Target, PTS sugar transporter subunit IIA from Streptococcus pneumoniae: MQVSSYVQSSKINKFENNVFRQYFSKENFLICTESDKVNLLEKMVEGLSVGESNEFEQSLLYGIKQREELSSVVFSEKIAVPHPIQPFGTEGKVSVAICKDSLLWDNQSSHVQLVFLLSPSIYGNEGLATVTKKIVSLTENDELQNQLISCNNFEDFINIFEKIK

Starting design, an 80-residue minibinder: NKMHKRVKKAASDLESSFEKNKSLISPKLKDAIYFILMAAMLVLLGDVENPTEKQKDLYDMAEKLAKKAMRELKREVAAS

Folding the sequences together gives this model.
Amino acid sequence: MQVSSYVQSSKINKFENNVFRQYFSKENFLICTESDKVNLLEKMVEGLSVGESNEFEQSLLYGIKQREELSSVVFSEKIAVPHPIQPFGTEGKVSVAICKDSLLWDNQSSHVQLVFLLSPSIYGNEGLATVTKKIVSLTENDELQNQLISCNNFEDFINIFEKIK
Amino acid sequence: NKMHKRVKKAASDLESSFEKNKSLISPKLKDAIYFILMAAMLVLLGDVENPTEKQKDLYDMAEKLAKKAMRELKREVAAS
């Protein structure tokens, strides 16, 4: 096998296998110690703001609030998917929080243990659409939810998440 | 609920046509469609039996965006 052929094949496979994975990062993954939803969202949005405008944090937080005023973003007893009513980022990104002890999300809702904060952009949303499809599948699979909640680091989380169909 | 069914149909039709034709449309339209499909999936996931007026607005917005994107897709495909 020629080295150049191997390198080219490896690059193509890595790109295809990681289209959505570039939306996640260790820096935007946390084990939640917050007892307050607003504090958690502020922390998650702050992490997503790297490389964005000065207005990004306020705009994204407001967009998330606007979206929640229309309908709940709690999609199972364990999962919340905060996202804005419209895109604000220059790159699509995801922030993940695992709340081992559950976090009260709203007054009448279940306590959640997985929070996927989606920050869409006007460009490059293909991977974010893939992430959303995986989240939909996840809401229907209690075993996978429990496996993700049991993760203690990003590498374990992303390895399980990327295999969700 | 009837509005959920309309969003589901509009999004499904858009997704099917998009997957068949995405090599024929502009990068800008592709990115818009990915966002619209993402938003529609989340609206559908949050289905409620008796939606409030605000929830009805969310369904209506998702349906209208999906149908608008479908019209733009058909226009670009016809021009390709």

The binder's second helix lay across the target, from the loop and helix around Y123 and N125 to a largely hydrophobic patch formed by F75, V81, H83 and V136. Its third helix met target L70 and S71, and its first reached target K133. Nothing was measured at the bench: all structures and effects on binding are computed. Each variant was built on the best design so far, the parent.

## Variant 1

D31K+Y34R+K54Q changed binder residues that touched target Y123 and G124 (D31), N125, E126 and A129 (Y34), and L70 (K54). It rendered the binder far less sticky in the prediction, with no reliable placement on the target. Losing both a hydrogen-bond acceptor and an aromatic ring may have loosened this end of helix 2.

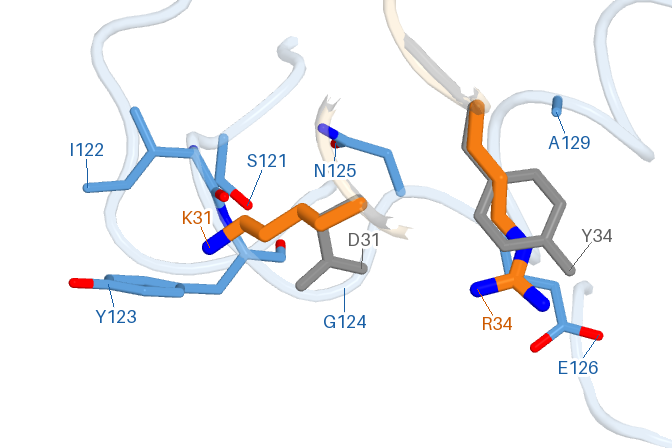
D31K and Y34R overlaid on the parent's pose near target Y123 to E126, with old side chains gray, new ones orange and target residues blue. Throughout, dashed lines are the polar contacts of just the one model drawn; only those that persist from model to model count as bonds in the text.

## Variant 2

In M38Q+K54M+Q55N, the methionine had rested against target P120, L128 and T132, the lysine against L70 and the glutamine against S71. Predicted binding was impaired. Q38 hydrogen-bonded to target T132 but left P120 and L128, while N55 only grazed the surface. A polar amide probably suited that greasy spot less well.

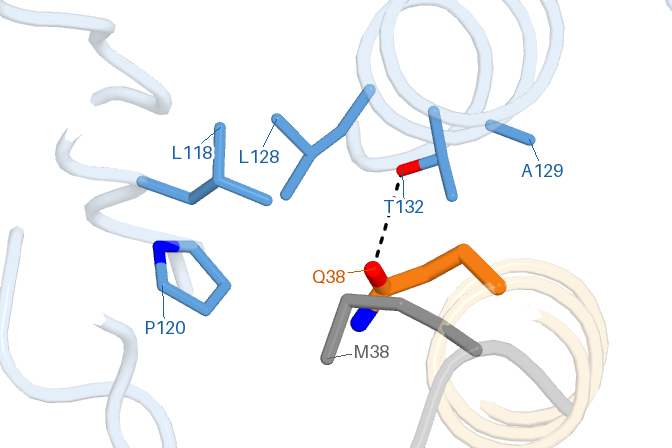
M38Q with target P120, L128 and T132.

## Variant 3

K5R+F35H changed a helix 1 residue without lasting target contact and a ring lying against target P87 and P120. This binder was expected to bind more avidly and became the parent. H35 kept both prolines and added target Q86, while R5 stayed out of contact. Histidine plausibly fitted this partly polar rim better, though it was never tried alone.

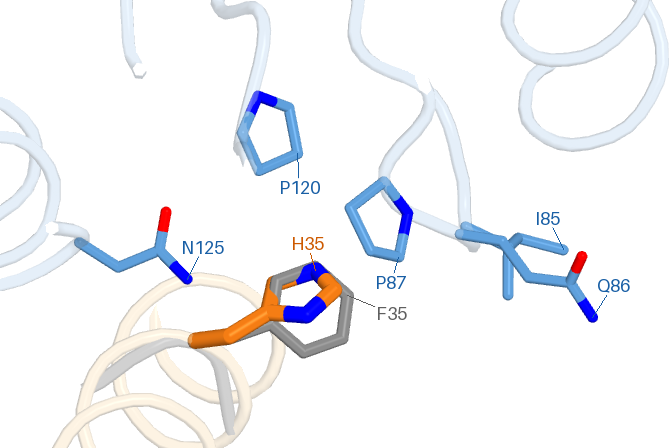
F35H with target Q86, P87 and P120.

## Variant 4

Y34N+M61Y replaced the tyrosine over target N125 and E126 and a helix 3 methionine touching target I85. It produced much weaker predicted binding and no dependable pose. Asparagine may have covered too little surface, or the new ring may have crowded the target.

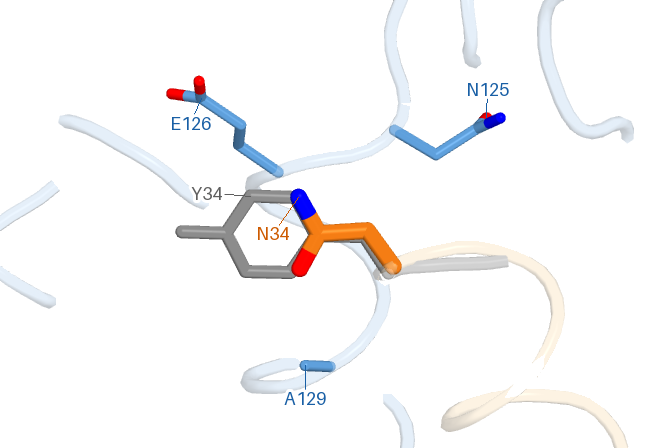
Y34N with target N125, E126 and A129.

## Variant 5

T52S+K54R+L58W altered three binder residues around target L70: T52 brushed it, K54 leaned on it, and L58 touched both it and R67. Versus the parent, the variant was predicted to bind far worse, and its position was uncertain. Tryptophan may have been too bulky here.

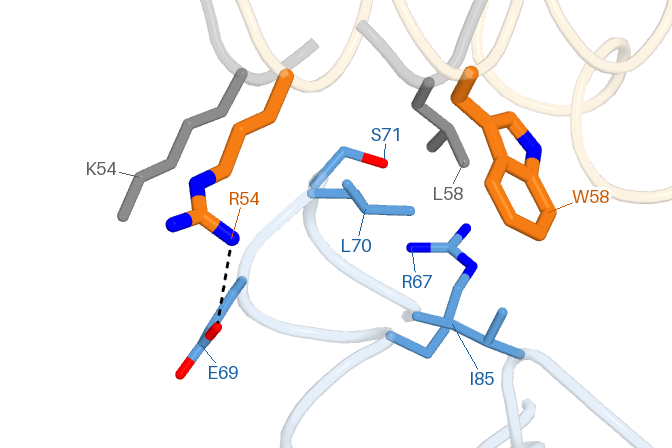
L58W and K54R near target R67, L70 and S71.

## Variant 6

D31P+Y34E+L58I replaced the aspartate hydrogen-bonded to target G124 and N125, the neighboring tyrosine, and the leucine against target R67 and L70. The modelled complex was far less stable. P31 lost those hydrogen bonds, as expected of a residue with no polar side chain or backbone NH. E34 bonded to the target's N125 backbone but left E126, possibly through charge repulsion, and I58 lost R67.

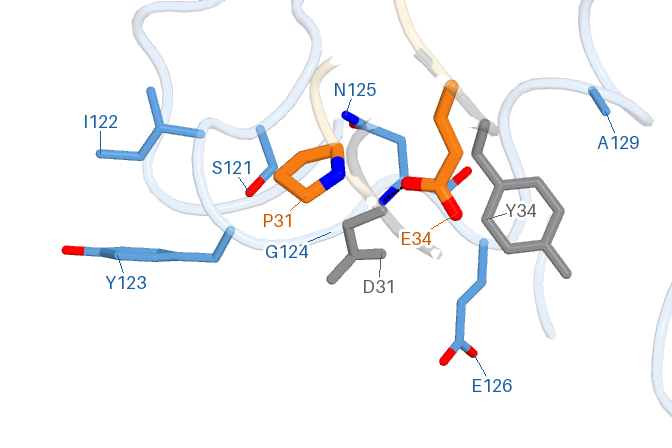
D31P and Y34E along target I122 to E126.

## Variant 7

K2E+G46R+D60N changed two residues without lasting target contact and a loop glycine that skimmed target F75. It made the binder stickier in the prediction and became the parent. R46 lay against target S72 and hydrogen-bonded to the V74 backbone. As the only new residue in contact, this long hydrogen-bond donor was the likeliest contributor.

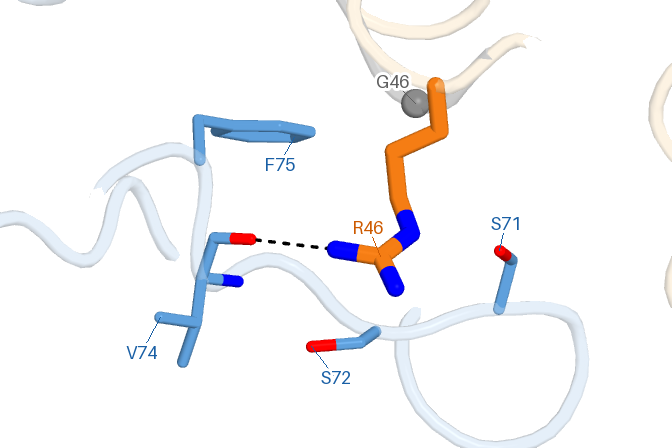
G46R with target S72, V74 and F75.

## Variant 8

P27K+D57E altered positions in helices 2 and 3, neither in steady contact with the target. A large impairment of predicted binding followed. K27 grazed target Y123 and E57 reached L70, but binder D31 lost hydrogen bonds to target N125. Removing the proline may have disturbed the start of helix 2.

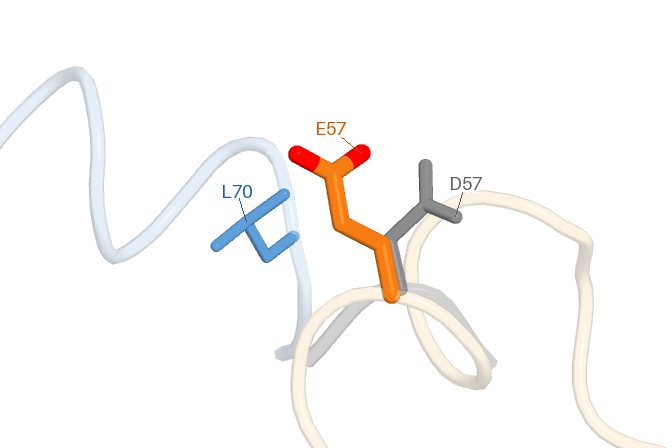
D57E beside target L70.

## Variant 9

E15S+L42F+M61R changed the salt-bridge partner of target K133, the leucine among target F75, V81, H83 and T132, and the methionine on I85. This binder was expected to bind about as avidly as the parent, and was not kept. The salt bridge vanished, but F42 additionally reached target L118 and I135, and R61 bonded to the I85 backbone. Gains and losses may have cancelled.

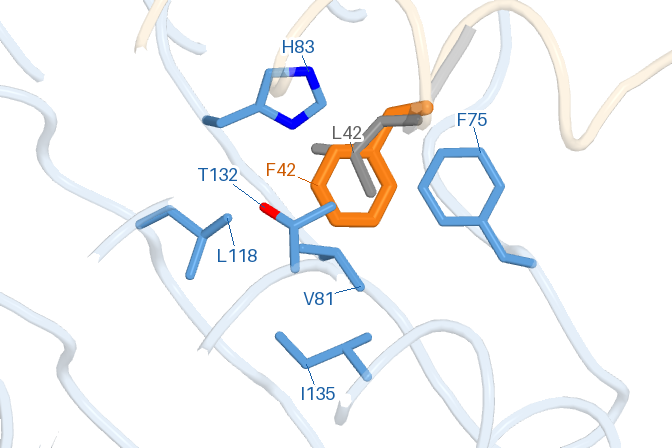
L42F among target F75, V81, H83, L118, T132 and I135.

## Variant 10

R46W+L58I+M61K replaced the arginine bonded to target V74 and the helix 3 residues touching target R67, L70 and I85. The result was far weaker predicted binding, without a trustworthy pose. Tryptophan probably could not reproduce arginine's hydrogen bond, though the helix 3 changes may also have mattered.

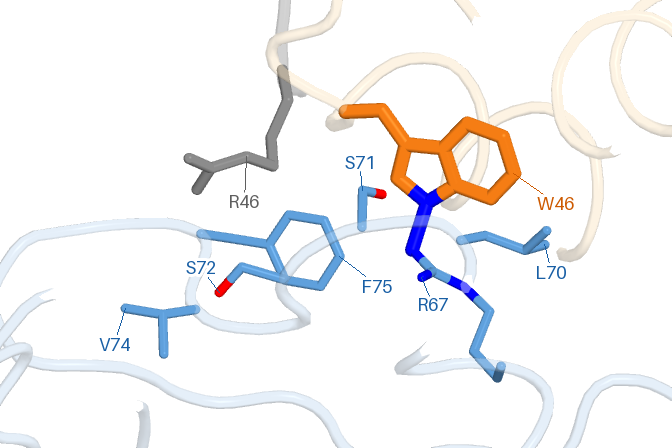
R46W near target S72, V74 and F75.

## Variant 11

Y34R+L42A+L45M changed the tyrosine over target N125 and both helix 2 leucines at target F75, with L45 also touching V136. The variant was computed to bind far worse and found no settled position. Alanine likely left a hollow at the hydrophobic patch, compounding the loss of the tyrosine.

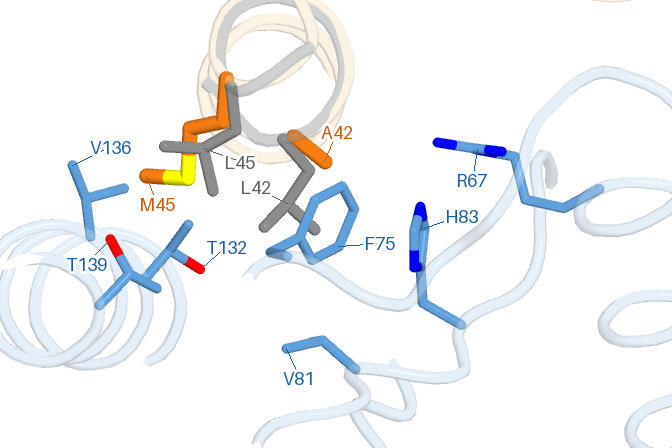
L45M and L42A overlaid on the parent's pose near target F75, V81 and V136.

## Variant 12

Y34N+L42T+L45Y revisited the same positions, which spanned target N125 to F75. The predicted complex was much less stable. N34 retained only target N125, T42 bonded to H83 and R67 but left V81 and T132, and Y45 lost V136. New hydrogen bonds apparently could not repay the lost nonpolar contact.

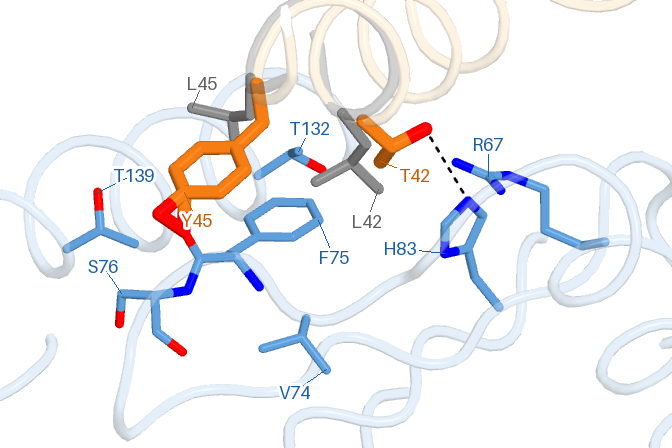
L42T and L45Y with target R67, F75 and H83.

## Variant 13

D31N+R46N changed the residues hydrogen-bonded to the target backbone at G124 and N125, and at V74. It left the binder less sticky in the model. N31 still bonded to its loop, but N46 touched only target F75. Asparagine was probably too short to reach V74, although the lost charge at binder position 31 could also have counted.

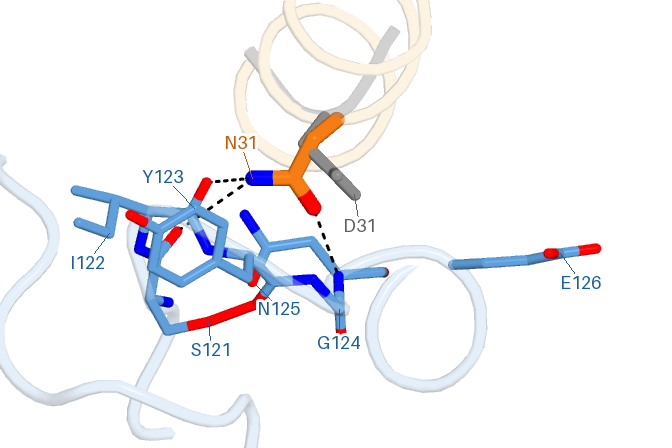
D31N beside target I122 to N125.

## Variant 14

L42I+L45E+L58A replaced the two leucines at target F75 and the one against target R67 and L70. Predicted binding was severely impaired, with no reliable pose. A carboxylate against a hydrophobic patch is costly, and alanine probably left L70 poorly covered.

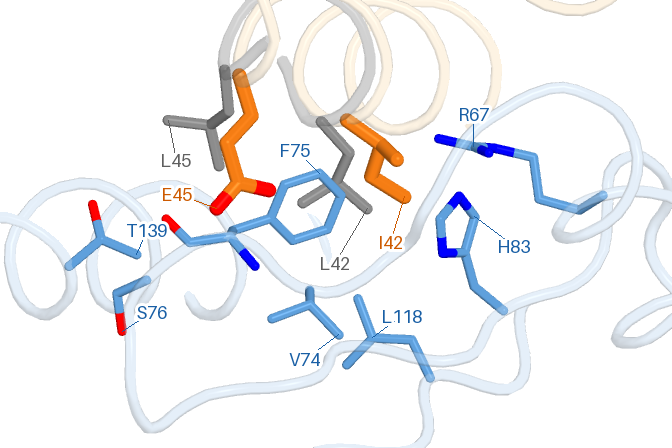
L42I and L45E overlaid on the parent's pose near target F75 and H83.

## Variant 15

L42Y+R46K changed the leucine beside target V81 and H83 and the arginine at target S72 and V74. This binder was expected to bind far less avidly and could not be placed with confidence. Since phenylalanine had fitted at position 42, burying tyrosine's hydroxyl seems a likelier problem than ring size. Lysine may also have been a poor stand-in for arginine.

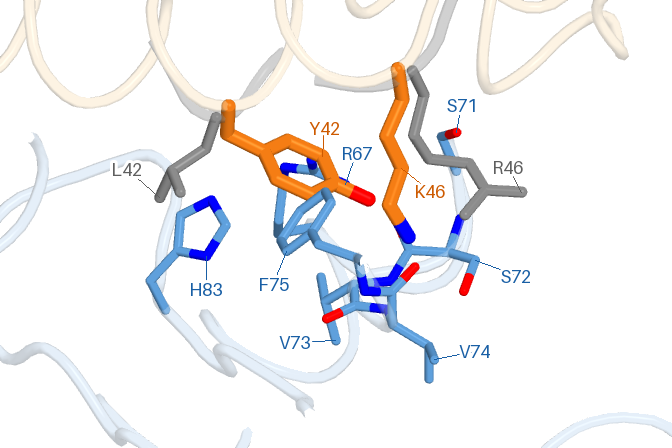
L42Y and R46K overlaid on the parent's pose near target S72, V74, F75 and H83.

## Variant 16

A39Q+D57E+K74E changed three binder helix residues with no steady target contact. It produced tighter predicted binding and became the parent. Q39 hydrogen-bonded to the backbone of target P84 and I85, the likeliest source of the gain, as E57 only brushed L70 and E74 stayed clear. D57E's presence here also points toward P27K as the trouble in variant 8.

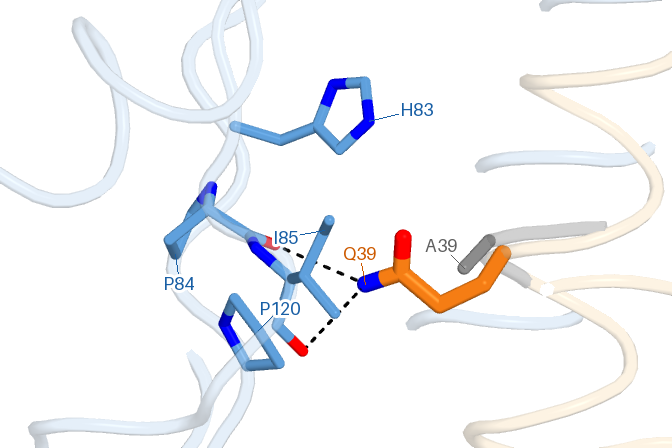
A39Q with target P84 and I85.

## Variant 17

E15Q+L42A+L58A neutralized the partner of target K133 and shortened the leucines against target V81, H83 and T132, and against R67 and L70. The variant was predicted to bind far worse, with no dependable pose. Variant 9 had absorbed the loss of the salt bridge, so the missing leucine bulk was the more probable cause.

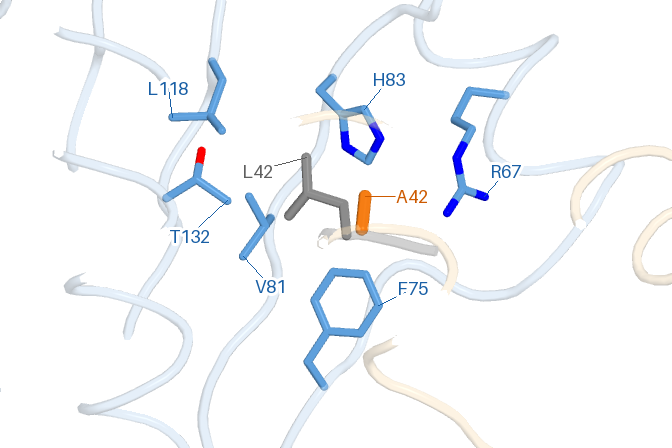
L42A overlaid on the parent's pose near target V81, H83 and T132.

## What the target wants

The best design was variant 16, carrying K2E+K5R+F35H+A39Q+G46R+D57E+D60N+K74E. It had a confidently modelled interface and was predicted to bind far better than the start.

Final sequence: NEMHRRVKKAASDLESSFEKNKSLISPKLKDAIYHILMQAMLVLLRDVENPTEKQKELYNMAEKLAKKAMRELEREVAAS

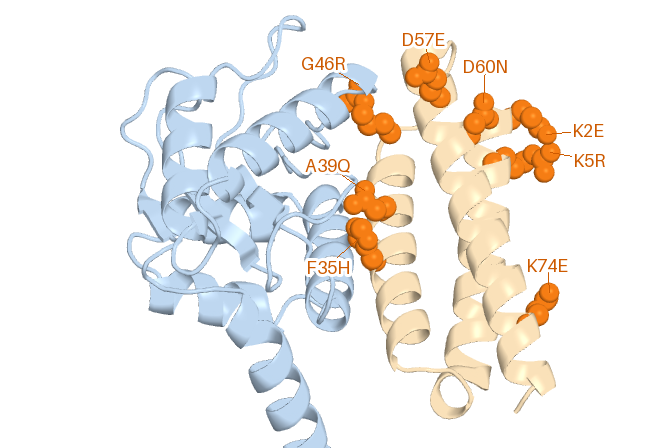
The final complex, with the target pale blue, the binder pale orange and changed side chains as orange spheres.

The predictions favor a hydrophobic center on the binder's helix 2: M38 against target P120 and L128, M41 against T132 and K133, leucine or perhaps phenylalanine at 42 against V81 and H83, and L45 against F75 and V136. On helix 3, binder L58 and M61 cover target L70 and I85.

Around that center, they favor polar side chains that reach the target's exposed backbone: binder D31 to G124 and N125, H35 and Q39 to the loop at I85, and R46 to V74. Binder Y34 appears worth keeping, since every variant that replaced it fared far worse, while the E15 salt bridge looks more negotiable.

The predictions argue against shrinking the central hydrophobic residues or making them polar, replacing binder R46 or P27, and putting tryptophan at 58. Because the changes always came in groups, each of these preferences remains an inference.